Side-chain replacements in an antibody Fv designed against YtxJ

The binder covered a surface of helices and adjoining loops on the bacillithiol system redox-active protein YtxJ from Paenimyroides baculatum, where a hydrophobic patch lay among polar and charged residues. All structures and binding effects described here were model predictions, and experiments might show otherwise.

Target sequence: MNWKVLENSNQIEEIKEASHNKLQLIFKHSTRCIISKMALKNFENDFLLHDVIDAYYLDLIDYRSISNEIADDFRITHQSPQILLIKDGKVVYNESHESIDANVLKEFV

Starting Fv: VH: EVQLVESGGGLVQPGGSLRLSCAASGFTFSSAIMHWVRQAPGKGLEWVGLIFPYNGVAIYDPKFQDRATISADNSKNTAYLQMNSLRAEDTAVYYCARSERLALAYWGQGTLVTVSS VL: DIQMTQSPSSLSASVGDRVTITCRASRDVGEYVNWYQQKPGKAPKVLIYYLNKLQEGVPSRFSGSGSGTDYTLTISSLQPEDFATYYCLQNGDDAYTFGQGTKVEIK

Backbone model:
Amino acid sequence: MNWKVLENSNQIEEIKEASHNKLQLIFKHSTRCIISKMALKNFENDFLLHDVIDAYYLDLIDYRSISNEIADDFRITHQSPQILLIKDGKVVYNESHESIDANVLKEFV
Amino acid sequence: EVQLVESGGGLVQPGGSLRLSCAASGFTFSSAIMHWVRQAPGKGLEWVGLIFPYNGVAIYDPKFQDRATISADNSKNTAYLQMNSLRAEDTAVYYCARSERLALAYWGQGTLVTVSS
Amino acid sequence: DIQMTQSPSSLSASVGDRVTITCRASRDVGEYVNWYQQKPGKAPKVLIYYLNKLQEGVPSRFSGSGSGTDYTLTISSLQPEDFATYYCLQNGDDAYTFGQGTKVEIK
């Protein structure tokens, strides 16, 4: 799976802008947490929507401040692991922890 | 309603093995995360490991890595704990648990394993 | 592995007292701390998940917090039904690790 890396806060506005033309996904991942590792592995195995969704990976150990900025900007409580799906500059779907399931994203396409 | 029922406890000789079952109902077993936790009499809680039944991957506390096996059977909605080379200090109540929001939110009643000659 | 050092090992308090139980992690585990209550002969019950989120059905007198490597469970006004043993748990690493437990006795 080809992730776009979210490592700079300027990218939040780029994601909002791009979301007017193509769905944007942010996967918030804690690289040291076994539950987050398993959620990521299962998401990568199940995610098939590359042509219609741009997928971003956010490392919560290195870039917690970017995660907090996303939570403030979109008014979505920070969780770990967490996915956010963004359309027209707004979060239209989010899910966390054991409930993360890439197959649900098909409902938004 | 979520239910977890452990079974397979009892008296075991030193050097023997245990095989415990956790029968689960009331949720989608294959998408859950299942844990084993033990508690020796009068002692604290001790995490043994977890399994992700979706893909069969298990992770263990290092102290159990070489003698414990956690497995799952999705057709039976059941998780298993196998431990070998048992000693007296393995005497404990063994719980299965299901995590939710990363916490151990659902617990079975526990099953006692006594290791004694 | 991350160690969770829980203190005190036991305490006695009166109904209405504020009770504080502390866990110190061998390194920062962020919000990956939860707290459990266990009564004699029963399985543990989760009180607090994700550092400071109250589990549904748990009274609001229970709260969790953390700063650096120190994590705290607080009971703001102890009730008779709070007589139990309390455990912290970290799950911010490859293994889950419990603290040693704190037995709370009512005077």
């Amino acid at each position: 799976m080809n992730w776009k890396v979210l490592e700079n806060s300027n990218q939040i506005e780029e994601i909002k802008e791009a979301s007017h033309n193509k769905l944007q996904l942010i996967f918030k991942h804690s690289t040291r947490c076994i539950i987050s590792k398993m959620a990521l592995k299962n998401f990568e195995n199940d995610f098939l929507l590359h042509d219609v969704i741009d997928a971003y990976y956010l490392d919560l150990i290195d870039y917690r401040s970017i995660s907090n900025e996303i939570a403030d900007d979109f008014r979505i409580t920070h969780q770990s692991p967490q996915i956010l799906l963004i359309k027209d500059g707004k979060v239209v779907y989010n899910e966390s922890h054991e409930s993360i399931d890439a197959n649900v994203l098909k409902e938004f396409v | 309603e979520v239910q977890l029922v452990e079974s397979g406890g009892g008296l075991v000789q030193p050097g023997g093995s245990l095989r415990l079952s956790c029968a689960a109902s009331g949720f989608t077993f294959s998408s859950a995360i299942m844990h084993w936790v033990r508690q020796a009499p009068g002692k604290g809680l001790e995490w043994v490991g977890l399994i992700f039944p979706y893909n069969g991957v298990a992770i263990y506390d290092p102290k159990f890595q070489d003698r414990a096996t956690i497995s799952a059977d999705n057709s039976k909605n059941t998780a298993y704990l196998q431990m070998n080379s048992l000693r007296a200090e393995d005497t404990a109540v063994y719980y299965c648990a299901r995590s939710e929001r990363l916490a151990l939110a659902y617990w079975g009643q526990g099953t006692l394993v006594t290791v004694s000659s | 592995d991350i160690q969770m050092t829980q203190s005190p090992s036991s305490l006695s308090a009166s109904v209405g007292d504020r009770v504080t139980i502390t866990c110190r992690a061998s390194r920062d585990v962020g919000e990956y701390v939860n707290w459990y209550q266990q009564k004699p002969g029963k399985a543990p019950k989760v009180l607090i998940y994700y550092l400071n989120k109250l589990q549904e059905g748990v009274p609001s007198r229970f709260s969790g917090s953390g700063s650096g490597t120190d994590y705290t469970l607080t009971i703001s006004s102890l009730q008779p039904e709070d007589f139990a043993t309390y455990y912290c748990l970290q799950n911010g690493d490859d293994a889950y690790t419990f603290g040693q437990g704190t037995k709370v006795e009512i005077k």

Binder residues carry the prefix H: (heavy chain) or L: (light chain) and are numbered sequentially along each chain, while target residues have no prefix. In the starting model, the heavy chain covered helical I34, I35 and M38 and reached H97 and E98 through CDR-H3. The light chain met S30, K37, R64 and S80. Each mutant was made from, and compared with, the best design so far, termed the current lead.

The predicted affinity conferred by H:V57→E, H:L102→S and L:Y50→N exceeded that of the starting design. In CDR-H2, the glutamate kept valine's contact with M38 and added a salt bridge to K41. In CDR-H3, serine exchanged packing against I35 and H97 for a hydrogen bond to H97, retaining the backbone bond to E98. In CDR-L2, asparagine gave up tyrosine's bond to the S80 backbone and only grazed Q79 and H97. This comparison could not apportion the gain, and all three replacements were carried forward.

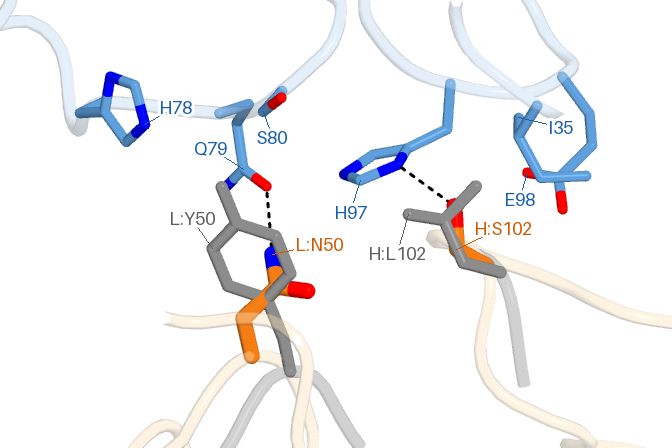
H:L102→S and L:Y50→N are shown near I35, S80, H97 and E98, with old side chains gray, new ones orange and target residues blue. Throughout, dashed lines are the polar contacts of just the one model drawn; the description keeps to bonds found in a majority of the models.

The mutant combining H:I33→V, L:N50→S and L:G92→R was predicted to associate far less readily than the current lead. No reliable pose emerged. L:G92 in CDR-L3 had lain beside R32 and C33, where arginine might introduce crowding and charge repulsion, but its effect was not isolated.

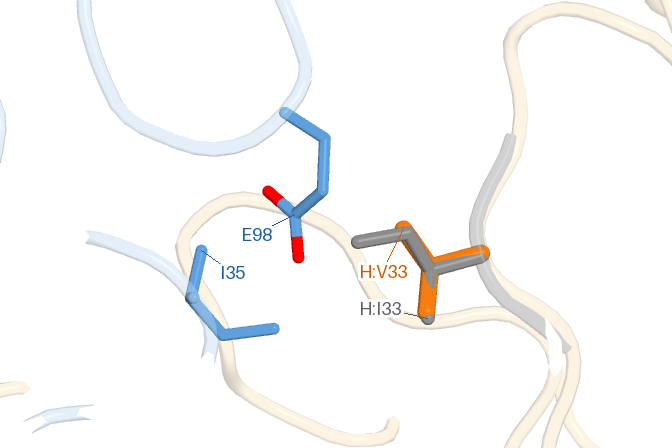
H:I33→V is shown with I35 and E98, with the mutant laid onto the earlier design's pose.

After the reversion L:N50→Y, binding was expected to decrease sharply. The complex could not be modelled with confidence, so contacts offered no explanation. Asparagine was nevertheless preferred to the original tyrosine in this background.

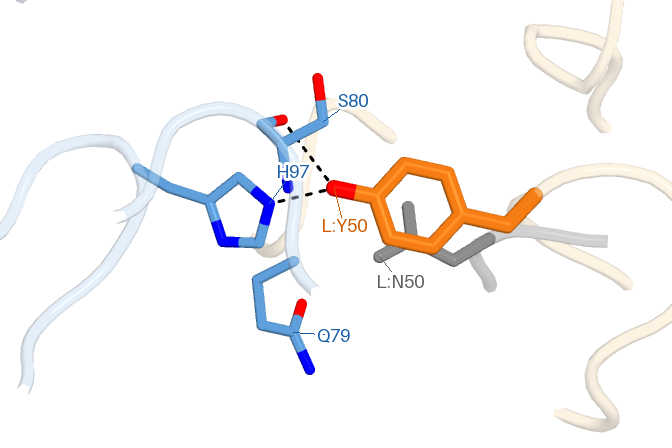
L:N50→Y is shown with Q79, S80 and H97.

With H:E100→R, the binder ranked below the current lead in predicted binding. Either side chain at this CDR-H3 position made only marginal contact with E98, and arginine formed no salt bridge to it. Meanwhile, H:S99 and the H:S102 backbone lost their hydrogen bonds to E98, suggesting that the replacement disturbed the loop.

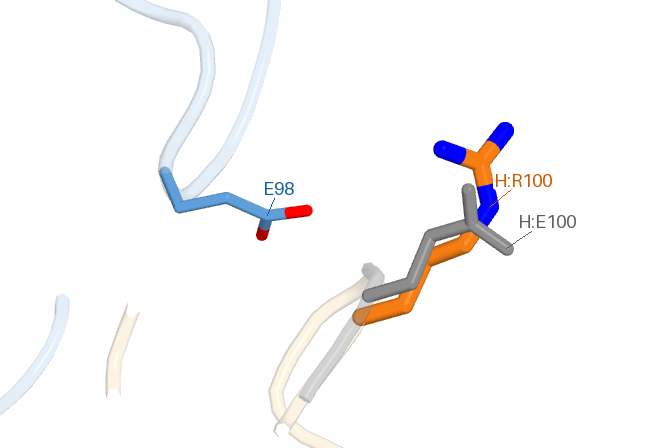
H:E100→R is shown with E98.

When H:S99→R was made, the Fv was predicted to bind far worse. The serine had hydrogen-bonded to E98, and the mutant had no dependable binding geometry. Although its charge complemented E98, arginine was probably too long for this CDR-H3 site.

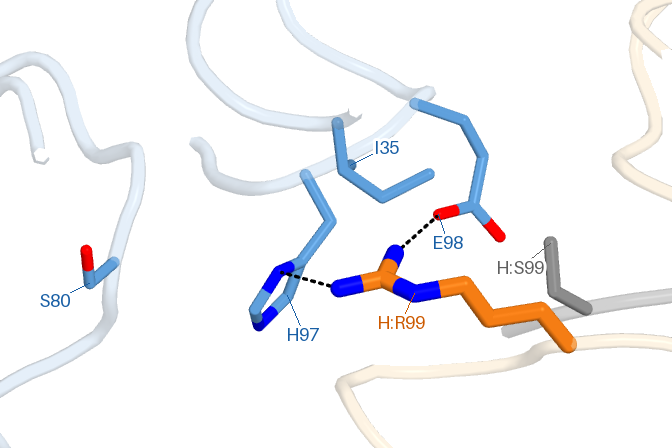
H:S99→R is shown with I35, S80, H97 and E98.

In the mutant pairing H:E100→R with L:N50→Y, computed recognition of the target was far poorer. Tyrosine lay against Q79 and S80 and hydrogen-bonded to H78 and the S80 backbone, while arginine stayed peripheral. However, the bonds from H:S99 to E98 and from L:E31 to H78 disappeared. The added contacts did not rescue two individually unfavorable replacements.

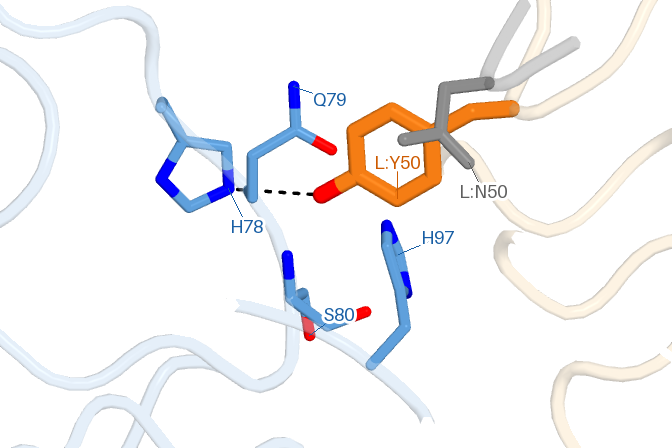
L:N50→Y is shown with H78, Q79, S80 and H97.

The modelled affinity with H:F52→S roughly equalled that of the current lead. This CDR-H2 phenylalanine had rested on M38, whereas serine scarcely reached M38 or N42. New packing of H:I33 against M38 and the separation of L:R27 from the like-charged R32 may have compensated. The replacement was not retained.

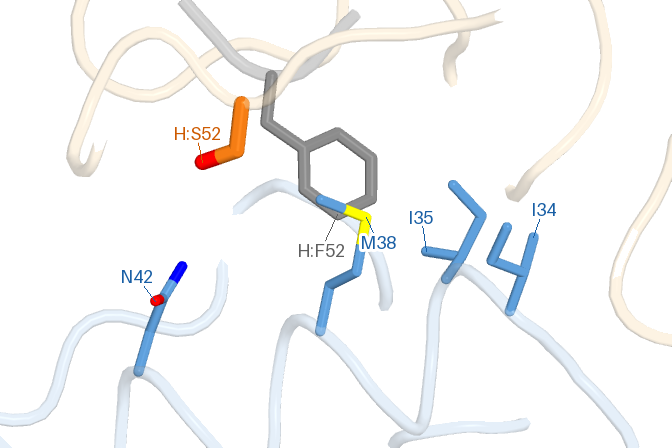
H:F52→S is shown with I34, I35, M38 and N42.

The mutant carrying H:I33→V alone was predicted to associate more readily and became the current lead. The smaller CDR-H1 side chain still met I35 and E98. H:F52 gained packing against I35 and H:Y54 against D46, although H:S102 lost its bond to H97. Trimming the side chain may have let CDR-H2 settle closer. The result also suggested that the earlier loss involving this valine arose from the accompanying light-chain replacements.

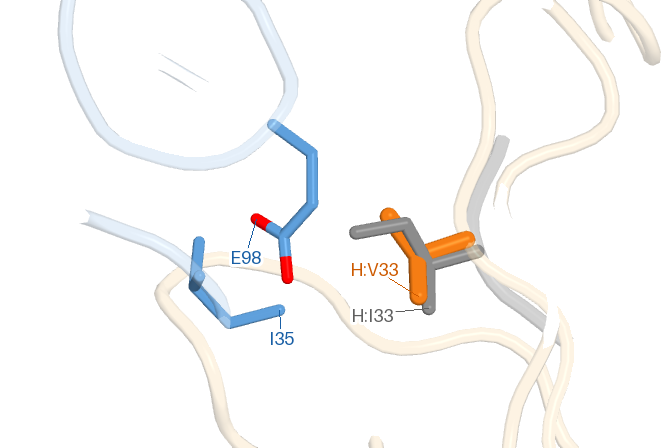
H:I33→V is shown with I35 and E98.

Following L:E31→N, binding was expected to fall steeply. This CDR-L1 glutamate had formed a salt bridge with R64 and a hydrogen bond to H78. The shorter, neutral asparagine kept neither and only brushed R64, pointing to a need for charge, reach or both.

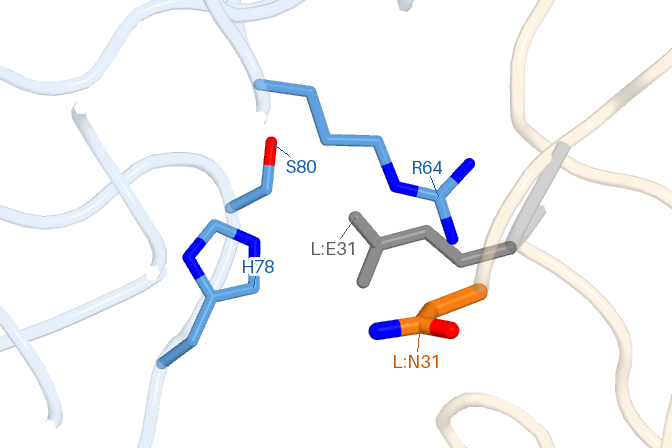
L:E31→N is shown with R64, H78 and S80.

With L:E31→V, predicted binding also ranked far below that of the current lead. The pose was uncertain, but a short, nonpolar side chain could supply neither of glutamate's polar interactions.

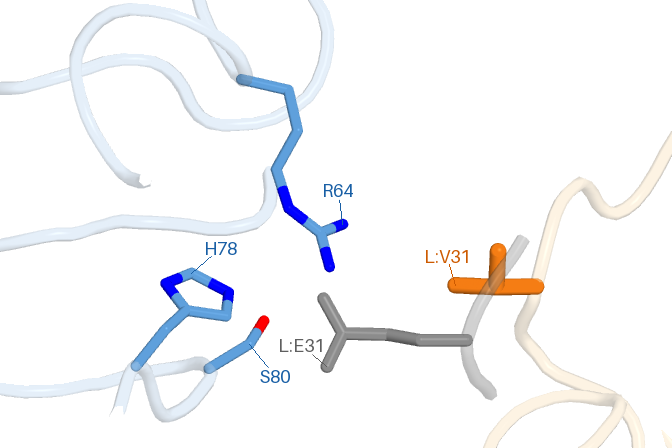
L:E31→V is shown with R64, H78 and S80.

When H:N55→I and L:E31→Q were made together, the Fv was computed to bind worse. In CDR-H2, isoleucine traded a hydrogen bond to N42 for packing against M38. Glutamine hydrogen-bonded to R64 but lacked the salt bridge and the H78 bond. The loss was milder than with asparagine or valine, consistent with some benefit from preserved length, although the second replacement confounded the comparison.

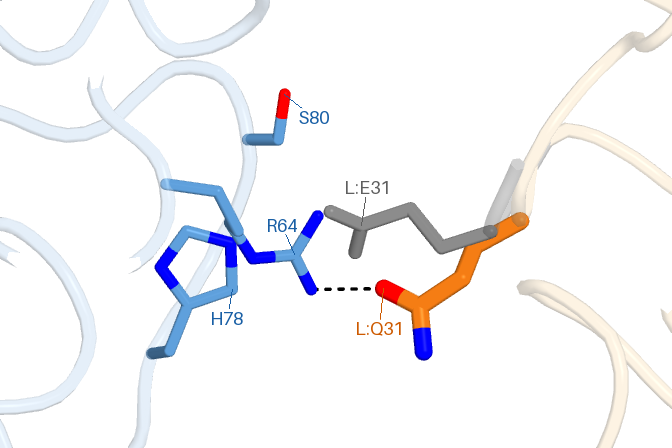
L:E31→Q is shown with R64, H78 and S80.

In the H:R101→F mutant, predicted recognition improved over the current lead. Phenylalanine preserved this CDR-H3 position's contact with H97 and backbone bond to E98, and also packed against Q79. The bond from H:S102 to H97 returned, and L:D28 and L:G92 gained backbone hydrogen bonds with R32, while L:D93 lost one with I34. The flat ring probably fitted against Q79 and H97 better than the flexible, charged arginine. It was carried forward.

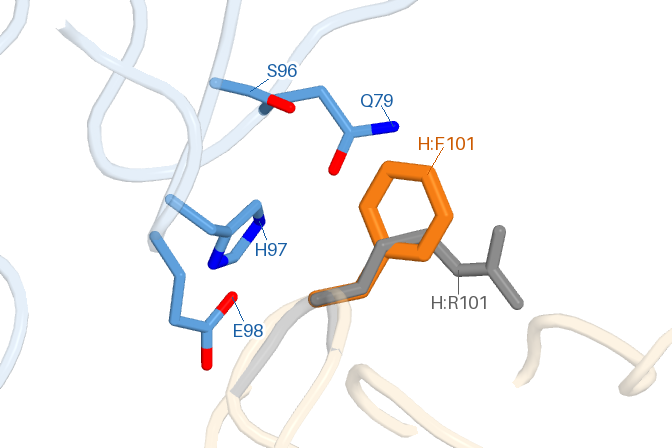
H:R101→F is shown with Q79, S96, H97 and E98.

The predicted affinity of the H:S102→L reversion trailed that of the current lead by a wide margin. Leucine packed against C33, I35 and H97 but lost the hydrogen bonds to H97 and E98. Contacts from H:F101 to Q79 and from L:E31 to H78 also vanished. Hydrophobic bulk appeared a poor substitute for a small polar side chain here.

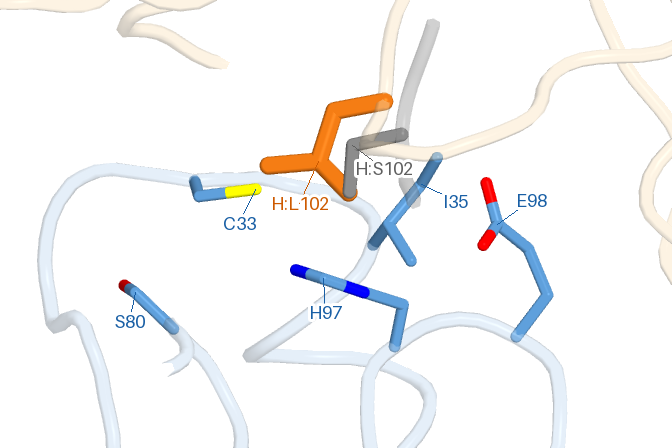
H:S102→L is shown with C33, I35, H97 and E98.

After H:N55→S, H:S102→D and L:Y96→F, binding was expected to decrease greatly. The shortened H:S55 no longer hydrogen-bonded to N42, while L:F96 in CDR-L3 touched I35 as well as I34. Aspartate kept the bonds to H97 and E98 but placed a negative charge beside E98. Repulsion was thus a plausible contributor, though inseparable from the other changes, which included lost light-chain bonds to H78 and Q79.

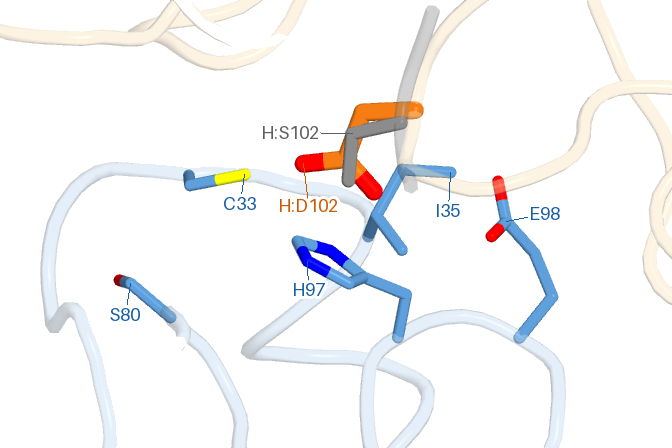
H:S102→D is shown with C33, I35, H97 and E98.

With H:L50→I and L:K53→Q, the binder ranked above the current lead in predicted binding, and both replacements were kept. In CDR-H2, leucine had contacted I34, whereas isoleucine reached both I34 and I35, and H:V33 lost its I35 contact. In CDR-L2, lysine had skimmed T77, and glutamine made no persistent contact. A better fit to the hydrophobic patch could explain the gain, but neither replacement was tested alone.

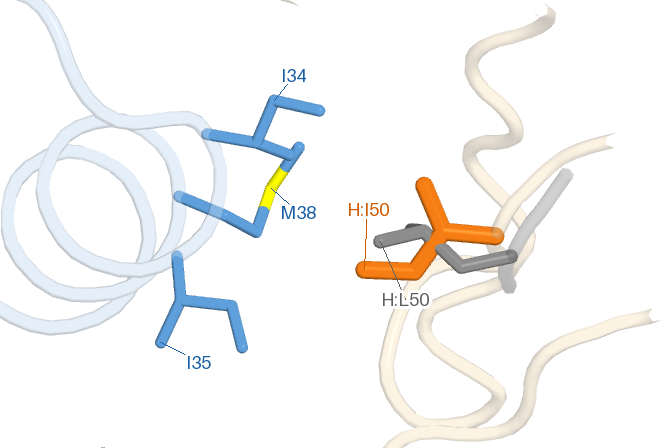
H:L50→I is shown with I34, I35 and M38.

When H:F101→Y and H:S102→Y were combined, the Fv was predicted to bind much worse. H:Y101 lay against E98 instead of Q79 and H97, and H:Y102 spread across I35, M38, H97 and E98. Both backbone bonds to E98 were lost, as was the bond to H97, suggesting that the added bulk displaced CDR-H3.

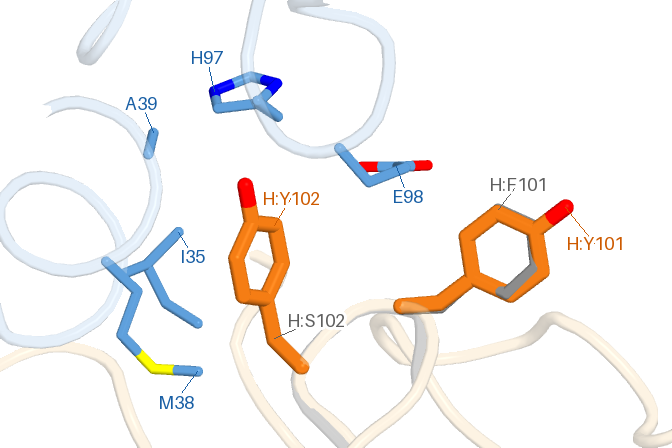
H:F101→Y and H:S102→Y are shown with I35, M38, H97 and E98, with the old binder laid onto the new pose.

In the mutant with H:F52→H and H:S99→E, modelled recognition was far poorer than in the current lead. Histidine kept contact with M38 and bonded to N42 but no longer covered I34 and I35. Glutamate lay against the nonpolar I35 and lacked serine's bond to E98. Since H:F52 had tolerated serine in an earlier lead and H:S99 had not tolerated arginine, the glutamate was the likelier cause, though this remained an inference.

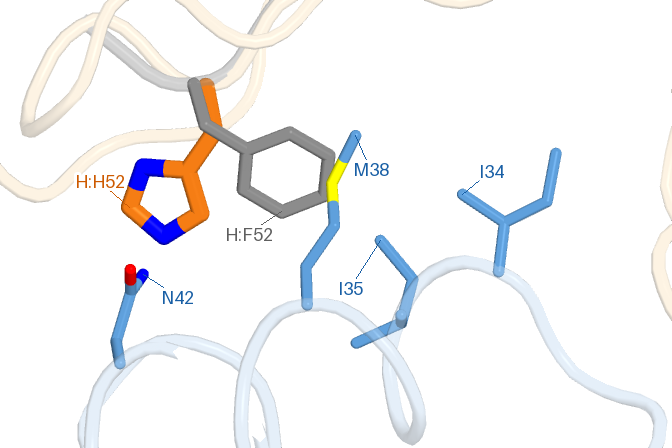
H:F52→H is shown with I34, I35, M38 and N42.

The best design overall carried H:I33→V, H:L50→I, H:V57→E, H:R101→F, H:L102→S, L:Y50→N and L:K53→Q. It was predicted to bind far better than the starting Fv, and its interface was modelled with confidence.

Final Fv: VH: EVQLVESGGGLVQPGGSLRLSCAASGFTFSSAVMHWVRQAPGKGLEWVGIIFPYNGEAIYDPKFQDRATISADNSKNTAYLQMNSLRAEDTAVYYCARSEFSALAYWGQGTLVTVSS VL: DIQMTQSPSSLSASVGDRVTITCRASRDVGEYVNWYQQKPGKAPKVLIYNLNQLQEGVPSRFSGSGSGTDYTLTISSLQPEDFATYYCLQNGDDAYTFGQGTKVEIK

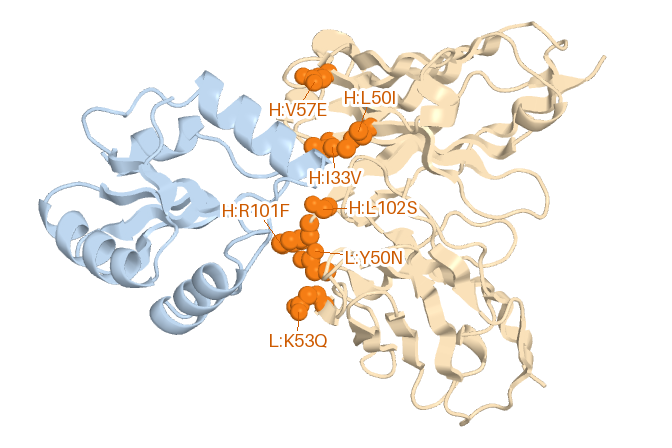
The whole final complex is shown with the target pale blue, the binder pale orange and side chains that differ from the start as orange spheres.

Taken together, the predictions favored small hydrogen-bonding side chains facing H97 and E98, supplied by H:S99 and H:S102, with the ring of H:F101 against Q79 and H97. They also favored a long acidic side chain, L:E31, reaching R64 and H78. The hydrophobic patch of I34, I35 and M38 was covered by H:I50, H:F52 and H:I59, with the compact H:V33 alongside and H:E57 paired with K41 at its edge. Of these, H:I50 and H:E57 were supported only in combinations, and H:F52 was replaceable in an earlier lead. The predictions disfavored bulky or charged replacements for the two CDR-H3 serines, arginine in place of H:E100, tyrosine in place of L:N50 and neutral replacements for L:E31. Extra packing generally did not pay when it cost the hydrogen bonds to E98 or H78.